# Recognition of a ThiS surface by an antibody Fv

A glutamate in a surface loop is the most distinctive feature of this site. It is acidic, it lies beside an arginine, and one heavy-chain loop of the antibody gathers around it. The target is the thiamine biosynthesis protein ThiS from candidate division MSBL1. Every structure and every binding outcome described here was calculated, not measured in a laboratory.

Target sequence: MSGMEIEVQVIGDRSPEVPELPPEPLIEDLLEKLDKNREMVVVKRNEKIIPEEEALEDGDKITIIPIASGG

Starting antibody, heavy and light variable domains: VH: EVQLVESGGGVVQPGRSLRLSCAASGFTFSLFIMHWVRQAPGKGPEWVAVIGKYGKDTHSADSVKGRFTISRDNSFNTLYLQMNSLGPEDTAVYYCARFEFLVDEDDDESLGLFWGQGTLVTVSS VL: QSVLTQPPSVSGAPGQRVTISCTGSSSDLGDGNNVHWYQQLPGRAPKLLIFDNNKRPSGVPDRFSGSKSGTSASLAITGLQTEDEAYYYCQSNQDGPPPIVFGGGTKVTVL

This is the structural model for those sequences.
């Protein structure tokens, strides 16, 4: 039960609503809830490219940069 | 400083194989999706293939599908392109590339590329 | 064979303004597709010159500028200098195979 406030942007898409997250969430938990393929995205937090194993922190601005796979 | 150094190019006969390597340094390689892009003499660039950060998801251009395989080894910061059944149409400079991310304000985006120096592949009899 | 269309060459005298167009279909260069530009000096790899239609990476002079309207994008070089003689390529990203498409390139000649 998180009181955390974060901003989420997905490049090339409308900004999603922030999903419900588990306690002490990781970036990978966010990607899972947004149904993003963690392998085919680059994650930027605040101004740095980061691994999705990092913990989300209150006030984070997360930018998810997917590659269009096409098919 | 970010560096991408390709190697393994050369002159080969049609029907033969080559394996290209790209050594990456100056950045955390495992955080980046990687591409191969080629440029035939006198022509614009052509996207060849992409690989996800963990090496599990790949996609290739129709012109090379079934013949070329992109792979990576994150332990050695190296990207590969295995090229089989080469024909004259595959003659090009081959570049490895990653997305260029410019450290800047909140509204910066980029799906432009940072390119290596390239390695020349010539398919000739 | 290039997906995006560029003129093969443009020329100008030192100090002049030149423009390079880049056009494509709605799926390649529509409202959801940002354009990026590269400078390729002879014998060198392309280098990012303009990204997201009109933004300059650090170190790129402000005499380079970009714009996009509809399915047409433009690179402008003002105050043309001899070192600007190079090939220039546009790029767009899209939702299909291929995920990245390029123009055929424009040679800028300084007279």
């Amino acid at each position: 039960m998180s009181g955390m406030e974060i901003e989420v942007q997905v490049i090339g898409d409308r900004s999603p609503e922030v999903p419900e997250l588990p306690p002490e969430p990781l970036i990978e938990d966010l990607l899972e809830k947004l149904d993003k393929n963690r392998e085919m995205v680059v994650v930027k937090r605040n101004e740095k490219i980061i691994p999705e194993e990092e913990a989300l922190e209150d006030g984070d601005k997360i930018t998810i940069i997917p590659i269009a796979s096409g098919g | 400083e970010v560096q991408l150094v390709e190697s393994g190019g050369g002159v080969v006969q049609p029907g033969r194989s080559l394996r290209l390597s790209c050594a990456a340094s100056g950045f955390t390689f495992s955080l980046f999706i990687m591409h191969w892009v080629r440029q035939a003499p006198g022509k614009g660039p052509e996207w060849v293939a992409v690989i996800g950060k963990y090496g599990k998801d790949t996609h290739s251009a129709d012109s090379v599908k079934g013949r070329f395989t992109i792979s990576r080894d994150n332990s050695f910061n190296t990207l590969y392109l295995q090229m089989n059944s080469l024909g004259p149409e595959d003659t090009a400079v081959y570049y490895c590339a990653r997305f260029e991310f410019l450290v800047d304000e909140d509204d910066d985006e980029s799906l432009g590329l940072f390119w290596g120096q390239g390695t020349l592949v010539t398919v000739s009899s | 064979q290039s997906v995006l269309t560029q003129p093969p060459s443009v020329s100008g005298a030192p100090g002049q303004r030149v423009t390079i167009s880049c056009t494509g279909s709605s799926s390649d260069l529509g409202d959801g597709n940002n354009v990026h530009w590269y400078q390729q000096l002879p014998g060198r790899a392309p280098k990012l010159l303009i990204f997201d239609n009109n933004k300059r990476p650090s170190g790129v002079p402000d005499r380079f500028s970009g714009s996009k309207s509809g399915t047409s994008a433009s690179l402008a070089i003002t105050g043309l200098q001899t070192e600007d003689e190079a090939y220039y390529y546009c790029q767009s990203n899209q939702d299909g195979p291929p995920p990245i498409v390029f123009g055929g390139g424009t040679k800028v000649t300084v007279l």

Residues are numbered sequentially along each chain shown. The glutamate is target Glu39, next to Arg38. Glu52 and Glu53 add more negative charge nearby, while Lys44 offers a positive one. Between these lie greasy patches: Met40, Val41 and Val42; Ile49, Ile50 and Pro51; and Ile65, Pro66 and Ile67. In the starting model, CDR-H2 of the heavy chain met the acidic region, CDR-H1 and CDR-H3 covered the greasy patches, and the light chain touched the target's C-terminal tail.

## Heavy p.Leu31Glu + p.Lys56Trp

This variant's predicted affinity was far lower, so the starting design remained the running best. In CDR-H1, heavy Leu31 had packed against target Ile49, Ile50 and Pro51; in CDR-H2, the backbone of heavy Lys56 had hydrogen-bonded to Glu39. The variant gave no reliable placement on the target, so its new contacts cannot be read. A charged Glu31 probably suited that greasy patch poorly, but the two substitutions were not separated.

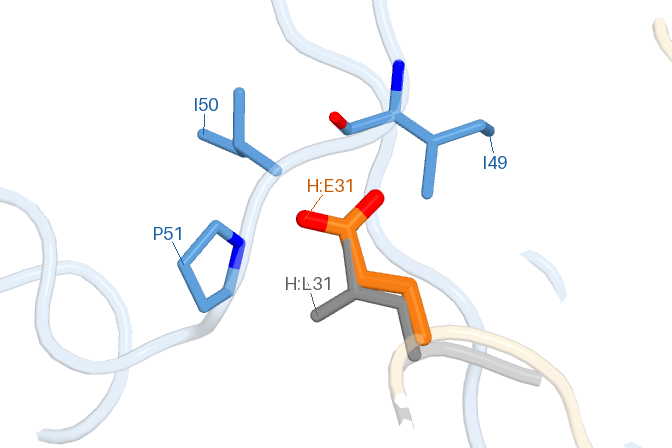
Heavy p.Leu31Glu near target Ile49, Ile50 and Pro51, with the old side chain in gray, the new one in orange and the target residues in blue. These views use one predicted model apiece and draw its polar contacts as dashes; some don't hold up in repeat predictions, and the text doesn't count them.

## Heavy p.Lys53Pro + p.Gly55Ser

The pair was predicted to weaken binding greatly, and the running best stood. Both residues lie in CDR-H2. The side chain of heavy Lys53 had hydrogen-bonded to the backbones of Arg38 and Val41 and formed a salt bridge with Glu52, while its backbone paired with that of Glu39. Heavy Gly55 had added a backbone hydrogen bond to Glu39. No trustworthy pose emerged for the variant. Proline has no positive charge to offer Glu52, a likely part of the loss.

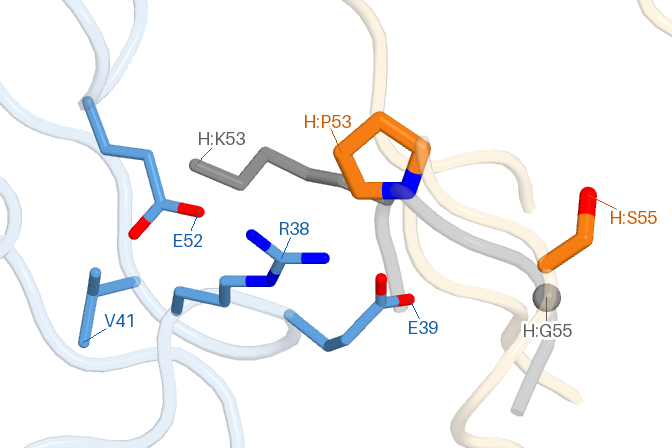
Heavy p.Lys53Pro and p.Gly55Ser near target Arg38, Glu39, Val41 and Glu52.

## Heavy p.Lys53Glu + p.Phe101Ile

Predicted affinity was again far lower, and neither substitution was kept. Lys53 had the contacts just described; in CDR-H3, heavy Phe101 had packed on target Val42, Ile49 and Ile65. The model could not settle how this variant sat. Glu53 would bring negative charge to an already acidic region, so repulsion is a reasonable inference, though the smaller Ile101 may have contributed.

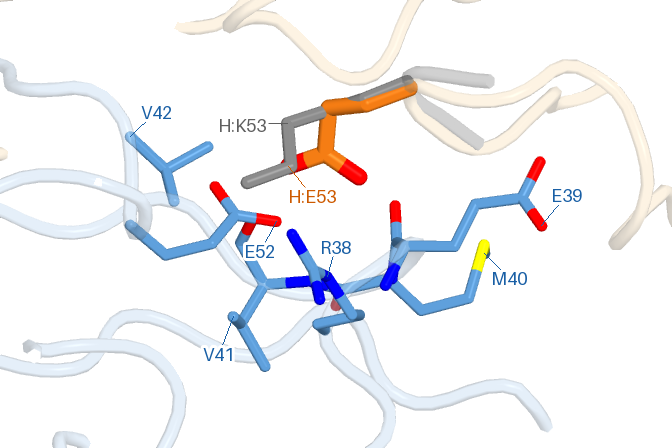
Heavy p.Lys53Glu, laid onto the earlier design's pose, near target Arg38, Glu39, Met40, Val41, Val42 and Glu52.

## Heavy p.Ile33Val + p.Gly52Gln + p.Gly55Glu

This triple variant was predicted to diminish binding severely, leaving the running best unchanged. Heavy Ile33 of CDR-H1 had packed on target Met40, Val41, Val42 and Ile67. Heavy Gly52 had only grazed Glu39 and Met40, and Gly55 had bonded to Glu39 through its backbone. The variant's position was too uncertain to compare. Glu55 would place like charge near Glu39, one plausible cause among three changes.

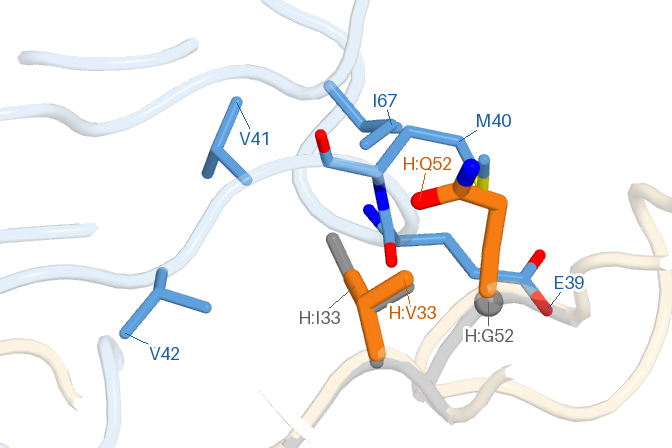
Heavy p.Ile33Val and p.Gly52Gln, laid onto the earlier design's pose, near target Glu39, Met40, Val41, Val42 and Ile67.

## Heavy p.Tyr54Arg + p.Glu109Asp

Here predicted affinity was higher, and both substitutions were carried forward into a new running best. In CDR-H2, heavy Tyr54 had packed on Arg38 and Glu39 and hydrogen-bonded to Glu52. Arg54 kept the backbone bond to Glu39 and added a salt bridge to it, despite lying close to the like-charged Arg38. In CDR-H3, Glu109 had packed on Ile11; Asp109 did so too, and also reached Ile65 and formed a salt bridge with Lys44. Better charge matching probably helped, but the variant does not show which residue mattered more.

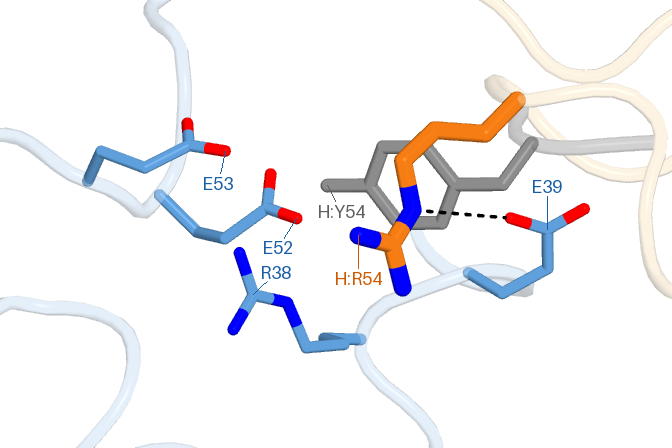
Heavy p.Tyr54Arg near target Arg38, Glu39, Glu52 and Glu53.

## Heavy p.Leu102Val + p.Leu111Met + light p.Gln94Gly

The combination was predicted to strengthen binding, and all three substitutions joined the running best. Heavy residue 102 had no steady target contact before or after. Heavy Met111, also in CDR-H3, kept Leu111's packing on Ile11 but exchanged Ser69 for Ala68. In CDR-L3, light Gln94 had only skimmed Ala68 and Ser69, whereas Gly94 formed a backbone-to-backbone hydrogen bond with Ser69. Heavy Arg54 also gained a salt bridge with Glu52. The added polar contacts may explain the gain, which cannot be assigned to any one substitution.

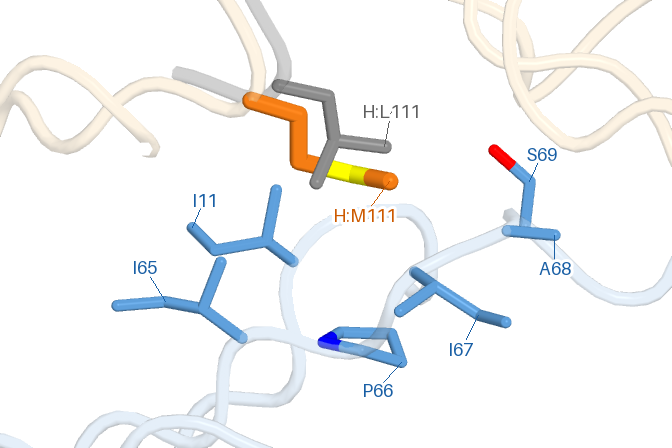
Heavy p.Leu111Met near target Ile11, Ile65, Pro66, Ile67, Ala68 and Ser69.

## Heavy p.Gly52Pro + light p.Gly32Leu

Predicted affinity fell far below that of the running best, which was retained. Heavy Pro52 packed on Glu39, where Gly52 had made only slight contact. In CDR-L1, light Gly32 had brushed Gly12 and Ser69; Leu32 packed on Asp13 instead, a poor match of greasy and charged groups. Nearby, heavy Val50 lost Met40, and heavy Asp57 lost its hydrogen bond to Asn37. The disturbed CDR-H2 contacts fit the decline, but the two substitutions remain entangled.

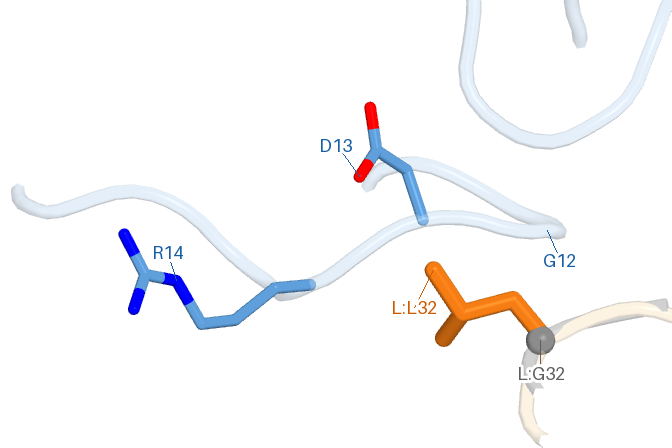
Light p.Gly32Leu near target Gly12, Asp13 and Arg14.

## Heavy p.Leu31Phe + p.Ile51Phe + p.Lys53Ser

This variant was predicted to weaken binding by a wide margin, so nothing changed in the running best. Leu31 had covered Ile49, Ile50 and Pro51, Ile51 of CDR-H2 had made slight contact with Met40, and Lys53 had held Glu52 and the backbones around Glu39. The replacement contacts could not be modelled with confidence. Uncharged Ser53 could not restore the salt bridge to Glu52, a likely contributor, but the phenylalanines were not tested apart from it.

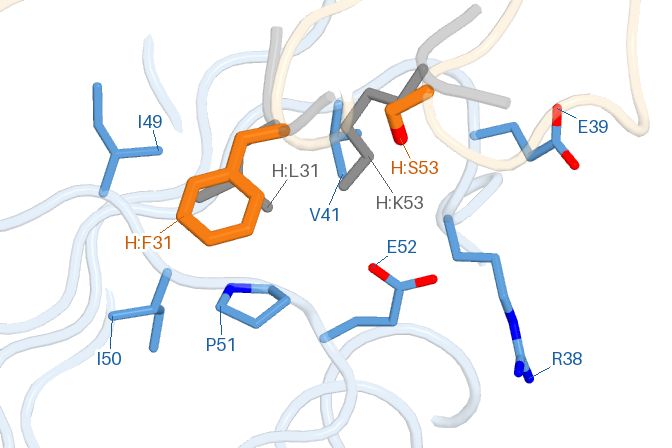
Heavy p.Leu31Phe and p.Lys53Ser near target Arg38, Glu39, Val41, Ile49, Ile50, Pro51 and Glu52.

## Light p.Asp95Tyr

Predicted affinity was essentially unchanged, and the running best kept Asp95. This CDR-L3 residue had packed on target Gly71. Tyr95 spread its contact across Ser69, Gly70 and Gly71, but a salt bridge between heavy Asp107 and target Lys61 disappeared. The broader contact and the lost charge pair may have offset each other.

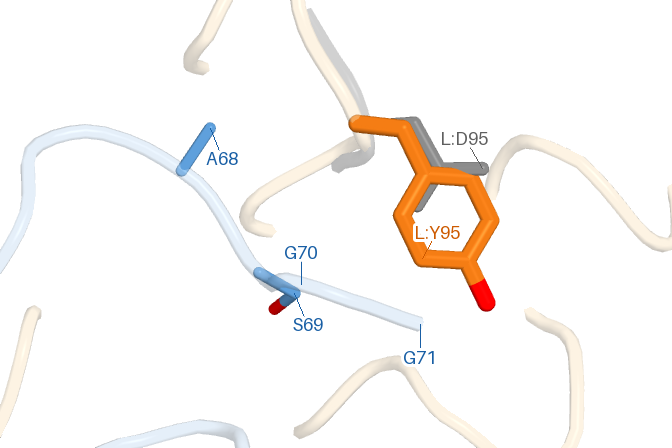
Light p.Asp95Tyr near target Ala68, Ser69, Gly70 and Gly71.

## Heavy p.Asp109Glu

The substitution left predicted binding about level, so Asp109 stayed. It restored the starting residue within the improved design. Both acids packed on Ile11, Lys44 and Thr63 and formed a salt bridge with Lys44; Glu109 also touched Ile65. The shared negative charge probably explains the tie. It also hints that, in the earlier paired variant, Arg54 mattered more than the shortening at 109.

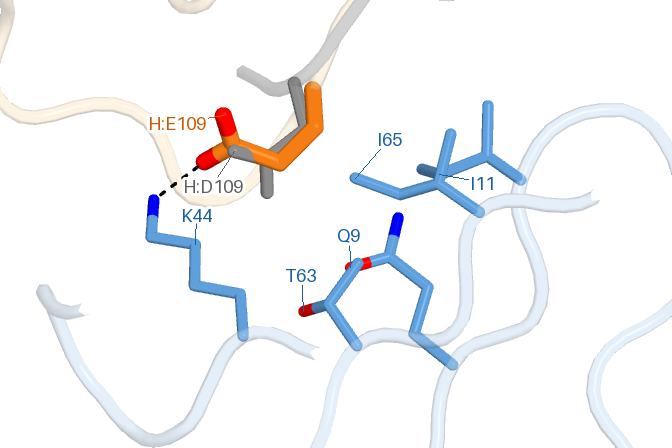
Heavy p.Asp109Glu near target Gln9, Ile11, Lys44, Thr63 and Ile65.

## Heavy p.Gly52Asn + p.Phe99Trp

Binding was predicted to be much weaker, and the running best was left as it was. Gly52 had lain lightly against Glu39 and Met40, while heavy Phe99 of CDR-H3 had packed on Ile65, Pro66 and Ile67. No dependable arrangement was found for the variant. Asn52 adds a side chain where there had been none, so crowding is possible, although the larger Trp99 was changed at the same time.

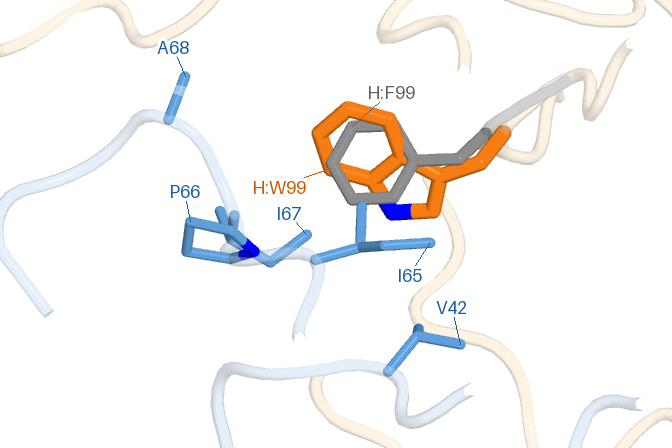
Heavy p.Phe99Trp near target Val42, Ile65, Pro66, Ile67 and Ala68.

## Heavy p.Arg54Ile + p.Phe101Ile + p.Asp109Tyr

Predicted affinity was far lower, and all three substitutions were dropped. Arg54 had formed salt bridges with Glu52 and Glu53; Ile54 merely packed on Glu39. Ile101 made slight contact with Ile49 and Ile65 and lost Phe101's hold on Val42. Tyr109 packed on Lys44, Ile49 and Ile65, but without Asp109's salt bridge to Lys44. The loss of charge pairing at two positions likely weighed heavily, though the individual shares are unknown.

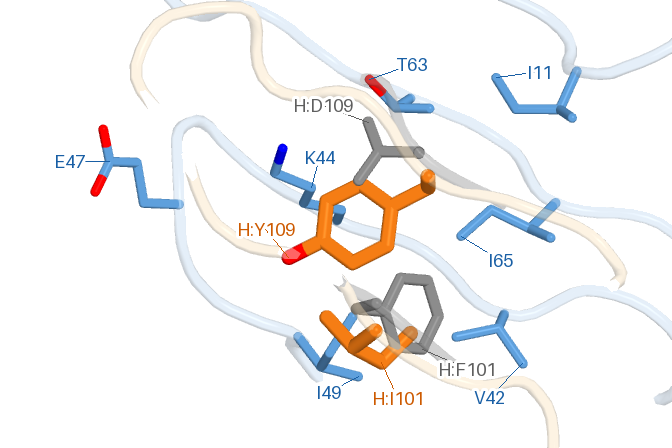
Heavy p.Asp109Tyr and p.Phe101Ile near target Ile11, Val42, Lys44, Glu47, Ile49, Thr63 and Ile65.

## Heavy p.Lys53Thr + p.Met111Leu

This variant was predicted to diminish binding greatly, and the running best remained. Thr53 preserved the backbone pairing with Glu39 but lost every side-chain contact of Lys53, including the salt bridge with Glu52. Leu111, the starting residue, kept Ile11 but not Ala68. In the light chain, Asn93 and Gly94 lost their hydrogen bonds with Ser69. Threonine's shorter, uncharged side chain plausibly accounts for much of the damage.

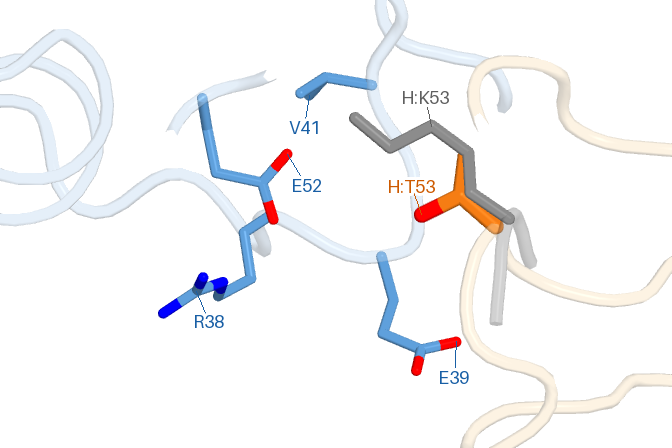
Heavy p.Lys53Thr near target Arg38, Glu39, Val41 and Glu52.

## Heavy p.Ile33Val + p.Phe99Trp + p.Met111Ile

Predicted affinity hardly moved, and the running best was not replaced. Val33 kept Met40, Val41 and Val42 but lost Ile67, which heavy Val50 now touched. Trp99 retained Ile65 and Ile67 but not Pro66. Ile111 kept Ile11 and exchanged Ala68 for Ile65. All three replacements were still hydrophobic, which may be why the greasy contacts largely balanced out.

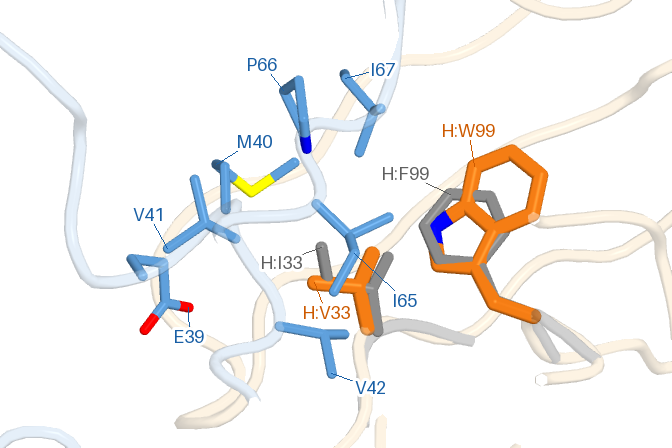
Heavy p.Ile33Val and p.Phe99Trp near target Glu39, Met40, Val41, Val42, Ile65, Pro66 and Ile67.

## Heavy p.Gly52Arg

On its own, this substitution was predicted to weaken binding drastically, and Gly52 was retained. The glycine had made only fleeting contact with Glu39 and Met40. With Arg52, the model gave no clear binding position. Arginine's charge should suit Glu39, so its bulk is the likelier problem.

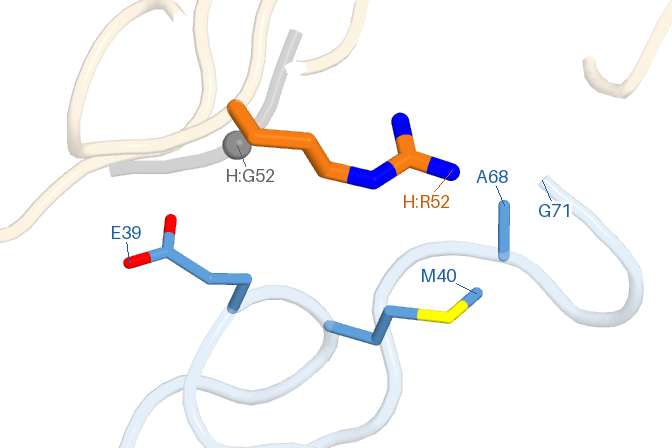
Heavy p.Gly52Arg near target Glu39, Met40, Ala68 and Gly71.

## Heavy p.Leu31Val + p.Asp109Tyr

Predicted affinity was lower, though the drop was less severe than many before it, and the running best held. Val31 kept the packing on Ile49, Ile50 and Pro51. Tyr109 made only marginal contact with Lys44, replacing a salt bridge and the packing on Ile11 and Thr63. The light-chain hydrogen bonds to Ser69 also vanished. Losing the negative charge opposite Lys44 is the more likely cause.

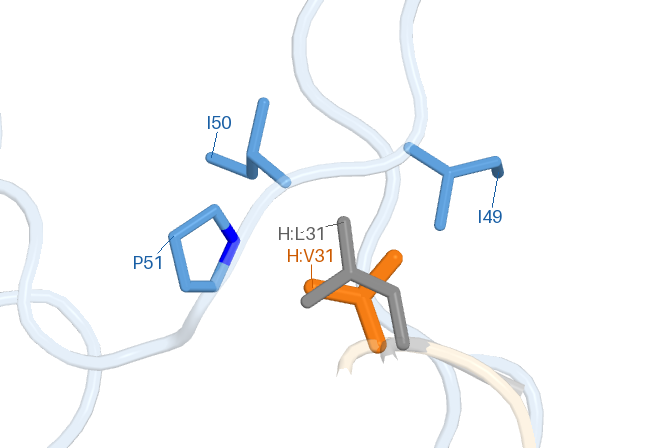
Heavy p.Leu31Val near target Ile49, Ile50 and Pro51.

## Heavy p.Gly52Tyr + p.Phe101Val + p.Asp109Glu

The variant was predicted to bind far more weakly, so the running best was unchanged. Its pose was too unsure for contacts to be compared with those of Gly52, Phe101 and Asp109. Since Glu109 alone had been neutral, suspicion falls on bulky Tyr52, smaller Val101 or both.

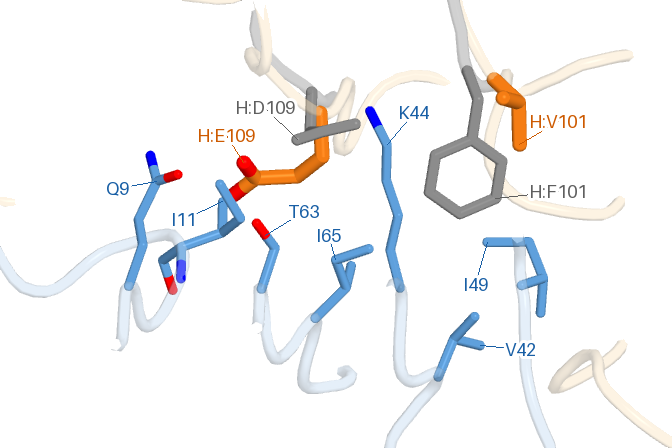
Heavy p.Phe101Val and p.Asp109Glu, laid onto the earlier design's pose, near target Gln9, Ile11, Val42, Lys44, Ile49, Thr63 and Ile65.

## Heavy p.Ile33Pro

This single substitution was predicted to boost binding, and it entered the running best. Pro33 still packed on Met40, Val41 and Ile67 but gave up Val42, which heavy Phe32 picked up. Heavy His35 and Val50 both gained contact with Ile67. In exchange, Gly55 lost its backbone bond to Glu39, and the Asp107–Lys61 salt bridge was lost. The wider greasy contact may have outweighed these polar losses.

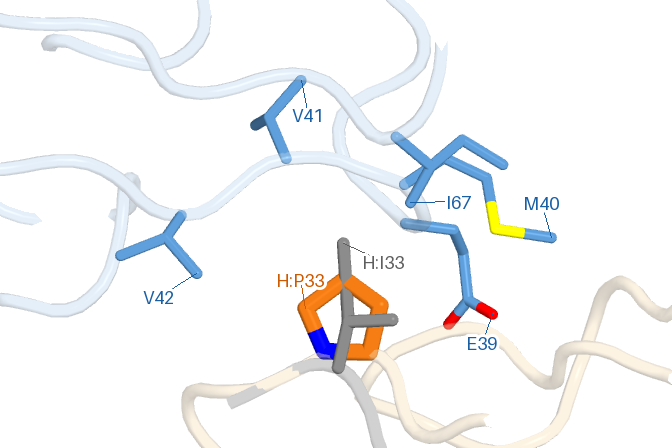
Heavy p.Ile33Pro near target Glu39, Met40, Val41, Val42 and Ile67.

## The best design overall

The last variant was the best of the series, with a predicted affinity far higher than that of the starting antibody. It combined heavy p.Ile33Pro, p.Tyr54Arg, p.Leu102Val, p.Glu109Asp and p.Leu111Met with light p.Gln94Gly.

Final antibody, heavy and light variable domains: VH: EVQLVESGGGVVQPGRSLRLSCAASGFTFSLFPMHWVRQAPGKGPEWVAVIGKRGKDTHSADSVKGRFTISRDNSFNTLYLQMNSLGPEDTAVYYCARFEFVVDEDDDDSMGLFWGQGTLVTVSS VL: QSVLTQPPSVSGAPGQRVTISCTGSSSDLGDGNNVHWYQQLPGRAPKLLIFDNNKRPSGVPDRFSGSKSGTSASLAITGLQTEDEAYYYCQSNGDGPPPIVFGGGTKVTVL

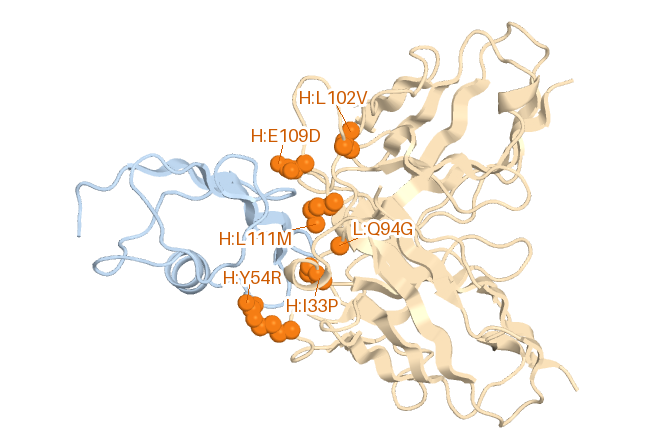
The whole final complex, with the target in pale blue, the binder in pale orange and the side chains that differ from the start as orange spheres.

## What this site asks of a binder

The predictions favor positive charge against the acidic region. Heavy Lys53 appears central: proline, glutamate, serine and threonine all accompanied large predicted losses, though never as lone changes. Arg54 suits the same region, while isoleucine there belonged to a poor combination. Opposite Lys44, position 109 favors an acid; aspartate and glutamate were nearly equivalent, and both variants with tyrosine fared worse.

The greasy patches call for hydrophobic side chains at heavy 31, 32, 33, 50, 99, 101 and 111. Proline was the best residue tried at 33. Position 99 seems to accept tryptophan, and 111 tolerates some variation in shape. Phe101 is best kept, since its smaller replacements appeared only in failing combinations. At position 31, valine preserved the packing, whereas glutamate is a risk.

Heavy Gly52 is best left without a side chain: arginine alone was predicted to be very harmful, and every other replacement there came in a variant that fared far worse. On the light chain, Asn93 and Gly94 can provide backbone hydrogen bonds to Ser69, although their separate value was not isolated. The main things to avoid are added negative charge near Glu39 and Glu52, loss of the acid facing Lys44, and bulk at heavy position 52.